Binder design against a PX domain-containing protein from Tylenchoidea

The target is a PX domain-containing protein from Tylenchoidea, possibly a single domain of it: MPVIIFIFFKVMSSLVQDETECKSTLGTLLYTERKIYGFSAKVVDVILPTSSLFGHVEYKLELKASPHNAIDNEPRIFNMSTRFKVISRLYSTLAMIHRNLYLKDKFPSFAEPKFFGTASPETVTERRNAIDNFLQFVLNNETLCKSRALQAFIEETKEFLPTDSNETEEIEIKSNDVENNKIENTSENKQNEVKEKGEEKEEVK

The starting design is an 80-residue minibinder: MTAKERRRAIRKALRKVRRKAKELLKIVAKKSKKKARKVARKFNGMLIALGMFNPSSEQDAEAHVEFVFKQMEQVVKDAL

Predicted starting complex, target first:
Amino acid sequence: MPVIIFIFFKVMSSLVQDETECKSTLGTLLYTERKIYGFSAKVVDVILPTSSLFGHVEYKLELKASPHNAIDNEPRIFNMSTRFKVISRLYSTLAMIHRNLYLKDKFPSFAEPKFFGTASPETVTERRNAIDNFLQFVLNNETLCKSRALQAFIEETKEFLPTDSNETEEIEIKSNDVENNKIENTSENKQNEVKEKGEEKEEVK
Amino acid sequence: MTAKERRRAIRKALRKVRRKAKELLKIVAKKSKKKARKVARKFNGMLIALGMFNPSSEQDAEAHVEFVFKQMEQVVKDAL
């Protein structure tokens, strides 16, 4: 027992990497400004591959730092792209950290891996919802948001910075064309049951 | 905090947690070696998880250690 315990502890210390500092603006906000900002995430677009054999579904993410006091601060918006495989790897890592720290809040479920039919409307919808739910949970978890895995994931984000053109776009709002009522229009999802039946590819774990 | 300072702070944090784990495991082992083995695996998982964080300051590194100490004490309480 004692020898095995010490050996494990020693091997684990070598997993600490020197260069794993998060340098993204969003990462800094998550670390230091949670009193000012609440955080949210949403899949805002899905780009289907041009070929089911050579492409991947691309999920466009909007990550948002929303000030608790909108009078004193403005929301800050960050964009990135990901693939389901990449965010699934993040999910697995954070689930392991959550379990190993015995955190009490309930870790969300995720979408099942699939090796075929990943561009179908049903799969895309399921995965959008899973991504939204998972990222919303992690960004609001004070412990998990500080992990190297999450910090590395969000380093790909780019902040959307309003410009003079953004300010002038507000002028273009017409009296009657107010789309405050813009109901979630039919997010496209073109049907087209482009389903291909691959054999299963194995392997769990 | 520089990368060098972070690495030093993480190694210090891991040493503190490792020392606390040894102390708690001696207590549990007096009651049951089987339970101590089970708790040791849980503590090893906590060390792995702690190594996956980058502290933003020395104070933040200490906060991570204190959080892990609380989790370790709860695991011992649940095992006994």
């Amino acid at each position: 027992m004692p020898v095995i315990i010490f050996i494990f502890f020693k091997v684990m210390s070598s997993l600490v990497q020197d260069e794993t500092e998060c340098k993204s603006t969003l990462g800094t906000l998550l670390y230091t400004e949670r009193k000012i900002y609440g955080f949210s995430a949403k899949v805002v677009d899905v780009i289907l591959p041009t070929s089911s054999l050579f492409g991947h579904v691309e999920y466009k993410l909007e990550l948002k730092a929303s000030p608790h006091n909108a009078i004193d601060n403005e929301p800050r918006i960050f964009n990135m792209s990901t693939r389901f495989k990449v965010i699934s790897r993040l999910y697995s890592t954070l689930a392991m950290i959550h379990r190993n720290l015995y955190l009490k809040d309930k870790f969300p479920s995720f979408a099942e891996p699939k090796f075929f039919g990943t561009a179908s409307p049903e799969t895309v919808t399921e995965r959008r919802n899973a991504i939204d739910n998972f990222l919303q949970f992690v960004l609001n978890n004070e412990t998990l948001c500080k992990s190297r895995a999450l910090q590395a994931f969000i380093e790909e984000t780019k902040e959307f910075l309003p410009t003079d053109s953004n300010e002038t776009e507000e002028i273009e709002i017409k009296s009657n064309d107010v789309e405050n009522n813009k109901i979630e229009n039919t997010s496209e999802n073109k049907q087209n049951e482009v389903k291909e039946k691959g054999e299963e590819k194995e392997e769990v774990k | 905090m520089t990368a060098k300072e972070r690495r030093r702070a993480i190694r210090k944090a891991l040493r503190k947690v490792r020392r606390k784990a040894k102390e708690l495991l001696k207590i549990v082992a007096k009651k049951s070696k089987k339970k101590a083995r089970k708790v040791a695996r849980k503590f090893n998982g906590m060390l792995i998880a702690l190594g996956m964080f980058n502290p933003s300051s020395e104070q933040d590194a200490e906060a991570h250690v204190e959080f892990v100490f609380k989790q370790m004490e709860q695991v011992v309480k649940d095992a006994l």

All structures and binding effects here are computed estimates, not measurements.

Would you keep or drop Asn44Leu, in the binder's second helix? Drop it; predicted binding suffers badly. Asn44 rests against the target's Phe8, which might seem to invite a hydrophobic side chain, yet with leucine the model cannot place the binder reliably. The starting design remains the parent, the best design so far.

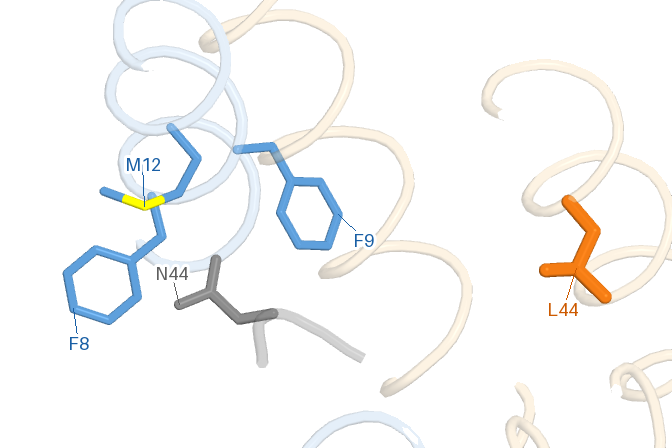
Asn44Leu overlaid on the parent's pose near Phe8 and Met12, with the old side chain gray, the new one orange and target residues blue. Dashes in these pictures mark polar contacts in a single prediction; the description keeps to bonds found in a majority of the models.

Could Asn54Asp, in the loop after the second helix, tighten the binder's hold? Yes, the predicted hold is tighter. Aspartate keeps asparagine's contacts with the target's Tyr31 and Arg148, and adds a salt bridge to Lys23 and a backbone hydrogen bond to Lys146. A negative charge probably suits these basic neighbors. This variant becomes the parent.

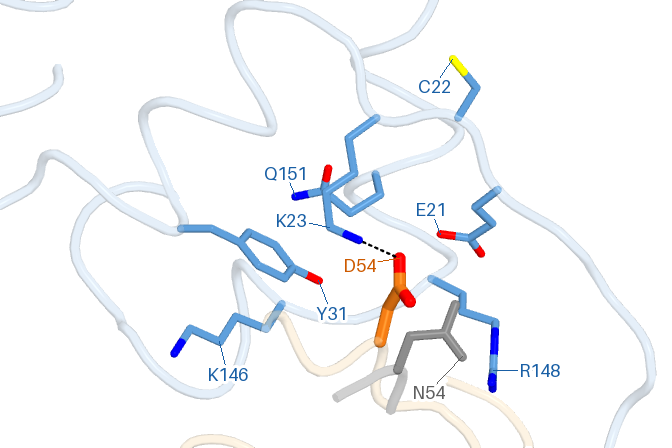
Asn54Asp with the target's Lys23, Tyr31, Lys146 and Arg148.

Is Ala49Leu, in the second helix, an improvement on the parent? No, it is predicted to be a large step backward. Ala49 nestles against the target's Ile97 and Leu101, whereas leucine yields no dependable complex. The spot is hydrophobic but probably too tight for the extra bulk.

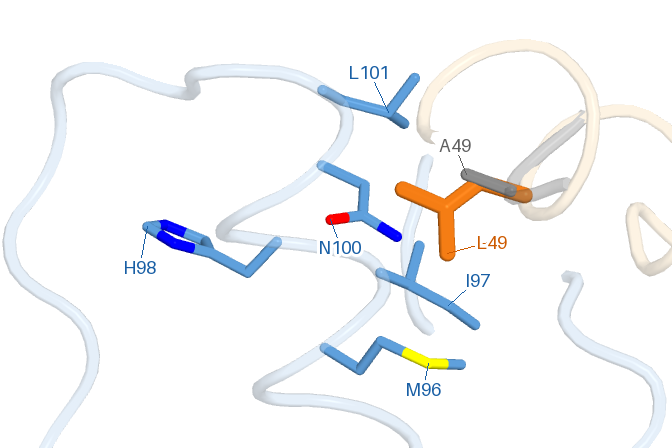
Ala49Leu overlaid on the parent's pose, beside the target's Ile97 and Leu101.

Is binding gained or reduced with Gln71Asn, in the third helix? It is sharply reduced in the prediction. Gln71 hydrogen-bonds to the backbone of the target's Leu101, and the asparagine variant has no trustworthy bound arrangement. The amide is the same, but one carbon shorter it may not reach.

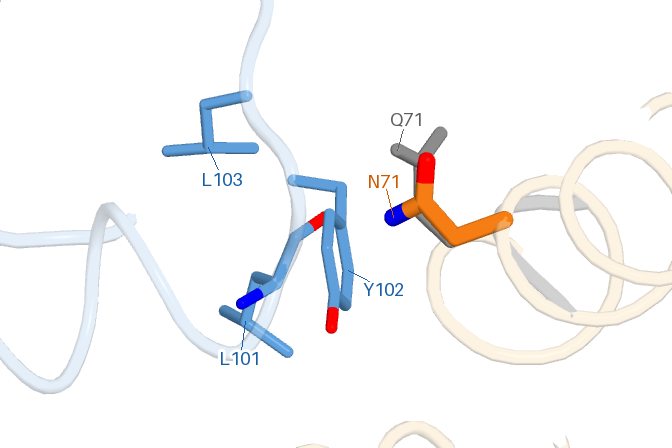
Gln71Asn overlaid on the parent's pose, near the target's Leu101 and Tyr102.

Would you keep or drop Asp54Ile? Drop it; predicted binding suffers. Isoleucine preserves the backbone hydrogen bonds and lies against the target's Thr20, Tyr31, Arg148 and Gln151, but gives up the salt bridge to Lys23. Charge seems to be worth more here than added packing.

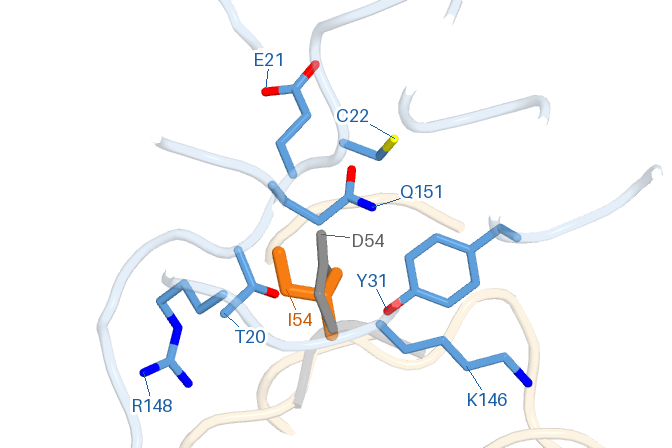
Asp54Ile with the target's Thr20, Tyr31, Arg148 and Gln151.

Could Asn44Leu give a tighter hold now that the parent carries Asp54? No, the modelled hold is again far looser. In this parent Asn44 only grazes the target's Phe8, yet leucine still leaves the binder's placement uncertain. So faint a contact does not explain the loss.

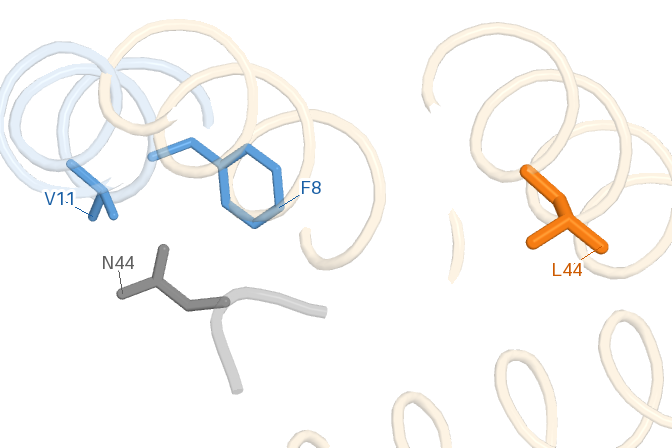
Asn44Leu overlaid on the parent's pose, near the target's Phe8 and Val11.

Does Ala40Tyr, in the second helix, improve on the parent? No, it is a major predicted setback. Ala40 has no lasting contact with the target, and the tyrosine variant finds no convincing fit. The large ring might crowd the target's nearby helix, but that is a guess.

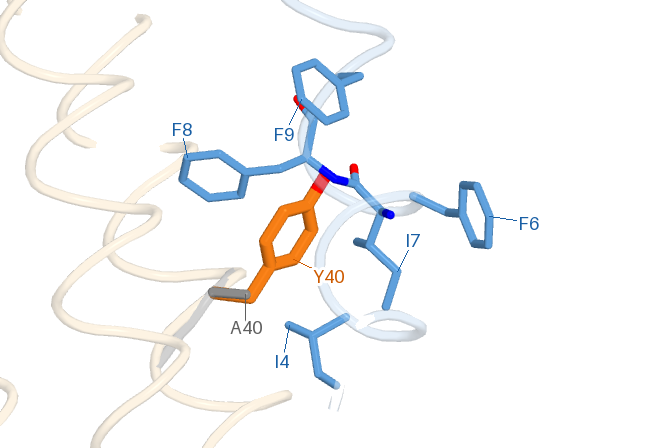
Ala40Tyr overlaid on the parent's pose, near the target's Ile4, Ile7 and Phe8.

Is binding gained or reduced with Arg37His, earlier in that helix? Computed binding is greatly reduced. Arg37 does not consistently touch the target, so lost contacts cannot explain why the histidine variant fails to settle into a clear pose. Histidine is less favorable in helices and mostly uncharged, and either could matter.

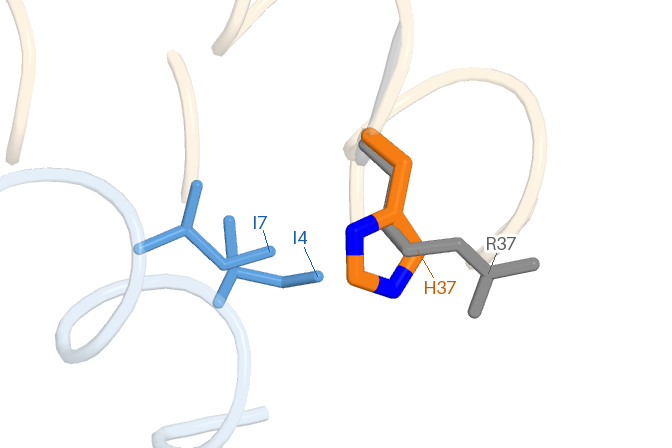
Arg37His overlaid on the parent's pose, near the target's Ile4 and Ile7.

Would you keep or drop Ser56His, in the loop? Keep it; predicted binding improves greatly. Like serine, histidine lies against the target's Tyr31, but it also hydrogen-bonds to Gln151, probably thanks to its longer reach. The binder's Asp60 and His64 now engage Tyr31 too, while the salt bridges from Asp54 to the target's Lys23 and from Asp60 to its Lys146 disappear. This is the new parent.

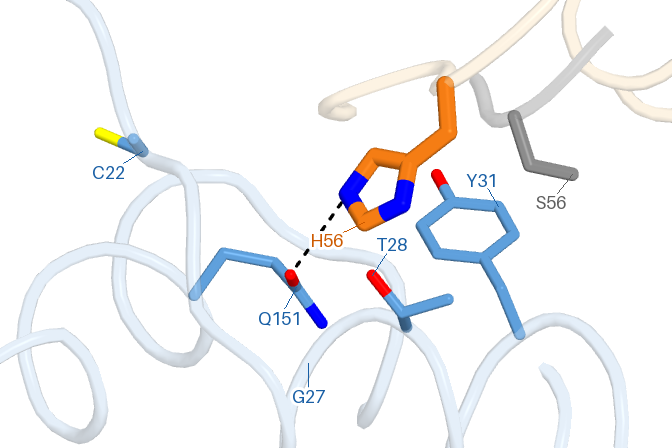
Ser56His with the target's Thr28, Tyr31 and Gln151.

Could Phe43His, in the second helix, tighten the hold? No, the expected hold is much looser. Phe43 makes no regular target contact, yet with histidine no credible complex emerges. Phenylalanine may support the binder's own core, where a polar ring would fit poorly.

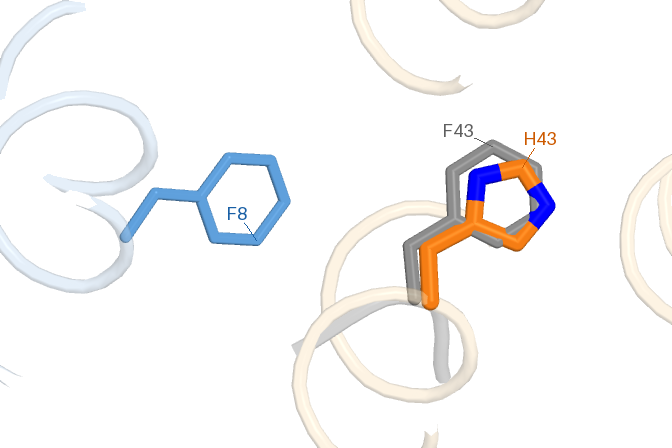
Phe43His overlaid on the parent's pose, near the target's Phe8.

Is Arg37Lys an improvement on the parent? No, the two are predicted to be roughly equal, so the parent stays. Neither side chain holds on to the target, and some contacts shift elsewhere with no net effect. Since lysine is tolerated and histidine is not, a flexible, positive, helix-friendly residue may be what matters.

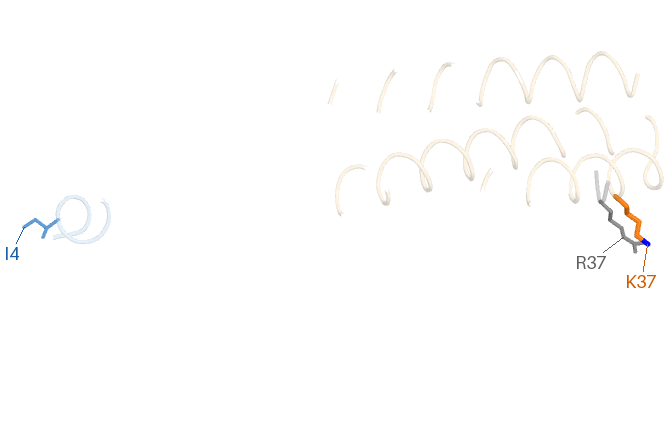
Arg37Lys near the target's Ile4.

Is binding gained or reduced with Gln71His? It falls steeply in the model. Gln71 here hydrogen-bonds to the backbone of the target's Leu101 and Tyr102, while the histidine variant cannot be placed with confidence. Histidine can donate hydrogen bonds, but like asparagine it probably lacks glutamine's reach and geometry.

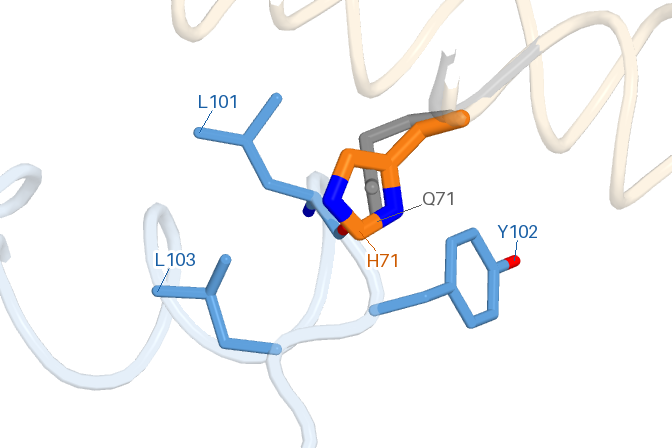
Gln71His overlaid on the parent's pose, near the target's Leu101 and Tyr102.

Would you keep or drop Ile48Tyr, in the second helix? Drop it; predicted binding suffers heavily. Isoleucine sits against the target's Val11, whereas tyrosine reaches Leu15 and Met96 instead. The backbone hydrogen bond from the binder's Gly45 to the target's Asn100 is lost, suggesting that the ring nudges the helix out of place.

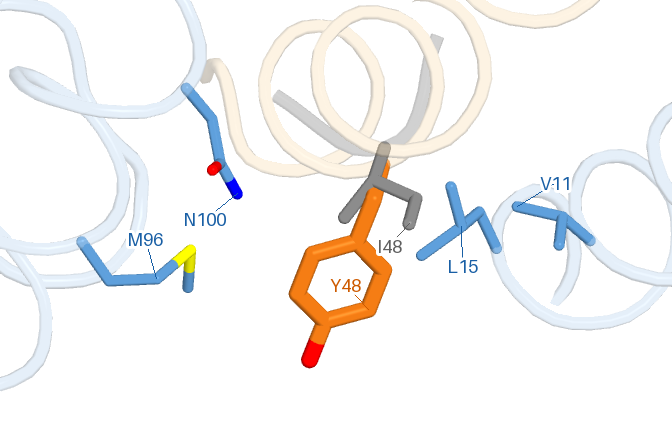
Ile48Tyr with the target's Val11, Leu15, Met96 and Asn100.

Could Ala49Ile give a tighter hold? No, the predicted hold is far looser. Alanine's snug fit against the target's Ile97 and Leu101 gives way to an unresolved binding mode. Leucine and isoleucine branch differently but fare alike, which points to size as the likely problem.

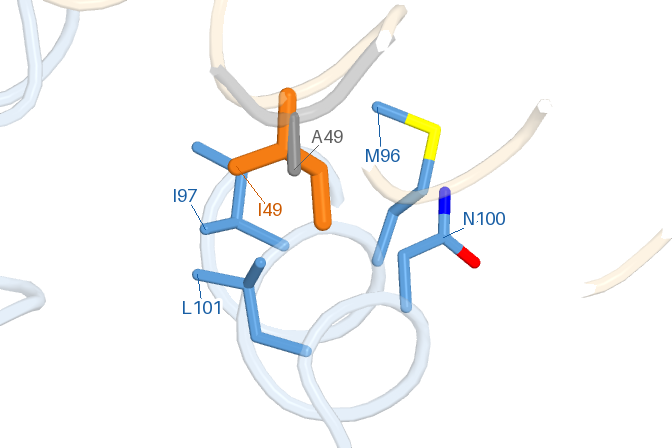
Ala49Ile overlaid on the parent's pose, beside the target's Ile97 and Leu101.

Does His56Arg improve on the parent? Yes, it is a predicted improvement. Arginine retains the packing on the target's Tyr31 and the hydrogen bond to Gln151, and adds a hydrogen bond to Thr28. Its long side chain, tipped with hydrogen-bond donors, seems well suited to bridging them. Farther off, the binder's Arg6 gains a hydrogen bond to the backbone of the target's Asp18. This variant becomes the parent.

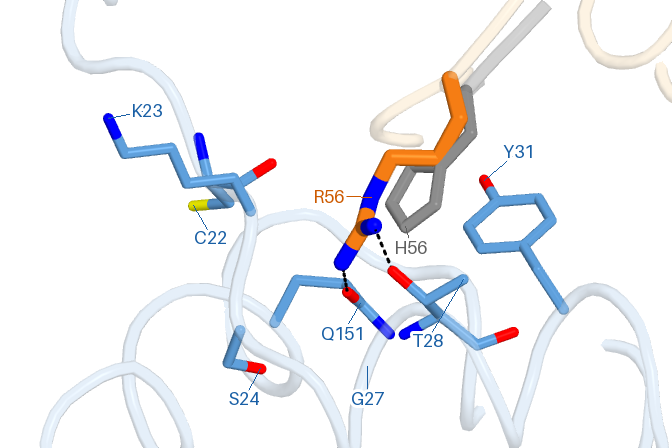
His56Arg with the target's Thr28, Tyr31 and Gln151.

Is binding gained or reduced with Ala3Gly, at the start of the first helix? Neither; predicted binding is about the same. Alanine leans on the target's Glu19 and glycine hardly meets it, so this contact probably contributes little. The parent keeps Ala3.

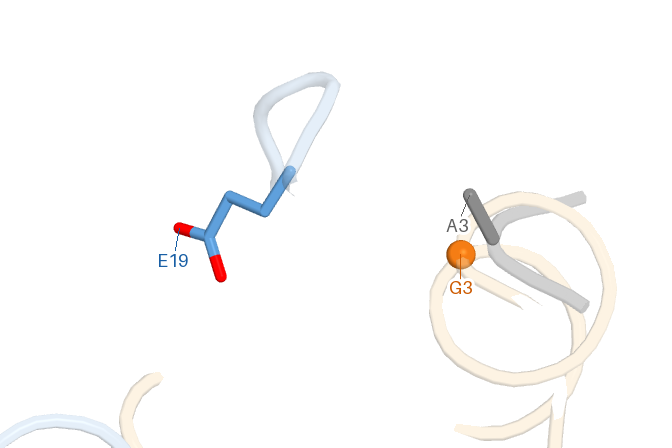
Ala3Gly beside the target's Glu19.

Would you keep or drop Phe67Lys, in the third helix? Drop it; computed binding is much weaker. Phenylalanine covers the target's Leu103, while lysine trades that for a hydrogen bond to Thr143, and the binder's Met46 loses touch with the target's Leu101. The polar bond apparently cannot replace the hydrophobic packing.

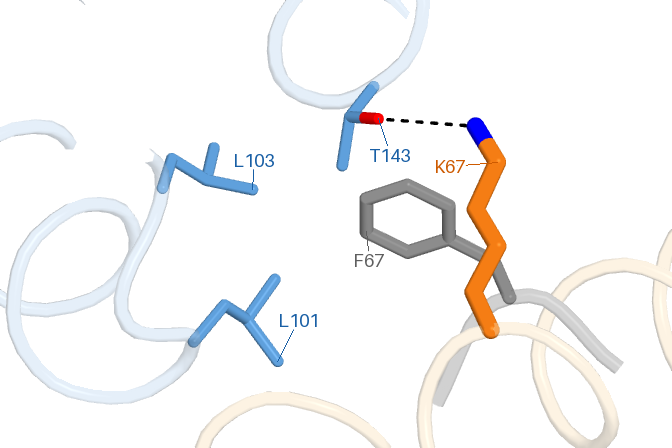
Phe67Lys with the target's Leu101, Leu103 and Thr143.

Could Asn44Gly tighten the hold? No, the modelled hold is far looser. Asn44 now rests on the target's Ile7, and with glycine no reliable pose is found. Glycine removes that contact and may loosen the helix, but why both it and leucine fare so poorly remains unclear.

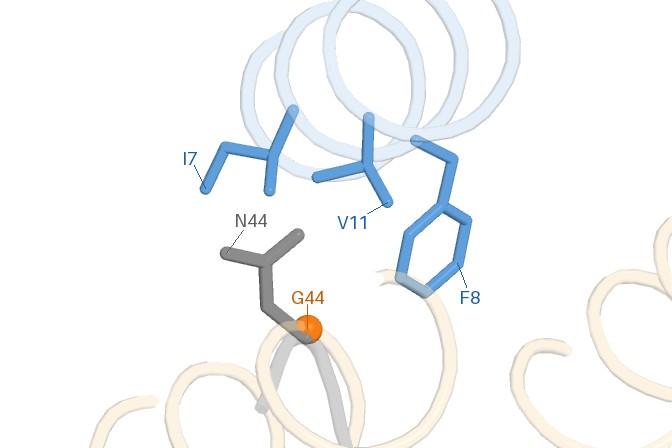
Asn44Gly overlaid on the parent's pose, near the target's Ile7, Phe8 and Val11.

The best design overall carries Asn54Asp/Ser56Arg and is predicted, with a confidently modelled interface, to bind far better than the starting design: MTAKERRRAIRKALRKVRRKAKELLKIVAKKSKKKARKVARKFNGMLIALGMFDPRSEQDAEAHVEFVFKQMEQVVKDAL

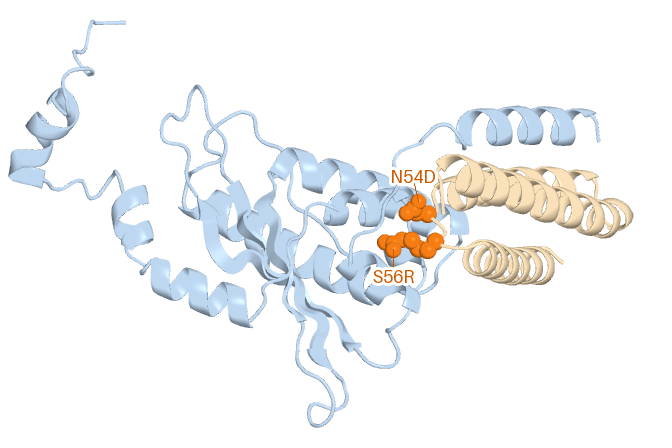
The final complex, with the target pale blue, the binder pale orange and the side chains that differ from the start as orange spheres.

Against this target, the predictions favor a close hydrophobic fit with a polar loop beside it. The binder's Met46, Ala49, Met52, Phe53 and Phe67 cover the target's patch of Met96, Ile97, Leu101, Tyr102 and Leu103. Binder position 49 does best small, 48 with isoleucine rather than tyrosine, and 67 with a hydrophobic ring. Glutamine at 71 appears to have the reach needed for the target's backbone at Leu101.

In the loop, the predictions favor aspartate at 54, which ends up paired with the target's Arg148, and a long hydrogen-bond donor at 56, with arginine spanning the target's Thr28, Tyr31 and Gln151. They disfavor extra bulk at binder positions 40, 48 and 49, isoleucine at 54 and lysine at 67. They also favor keeping Phe43, Asn44 and arginine or lysine at 37, even though these touch the target little or not at all.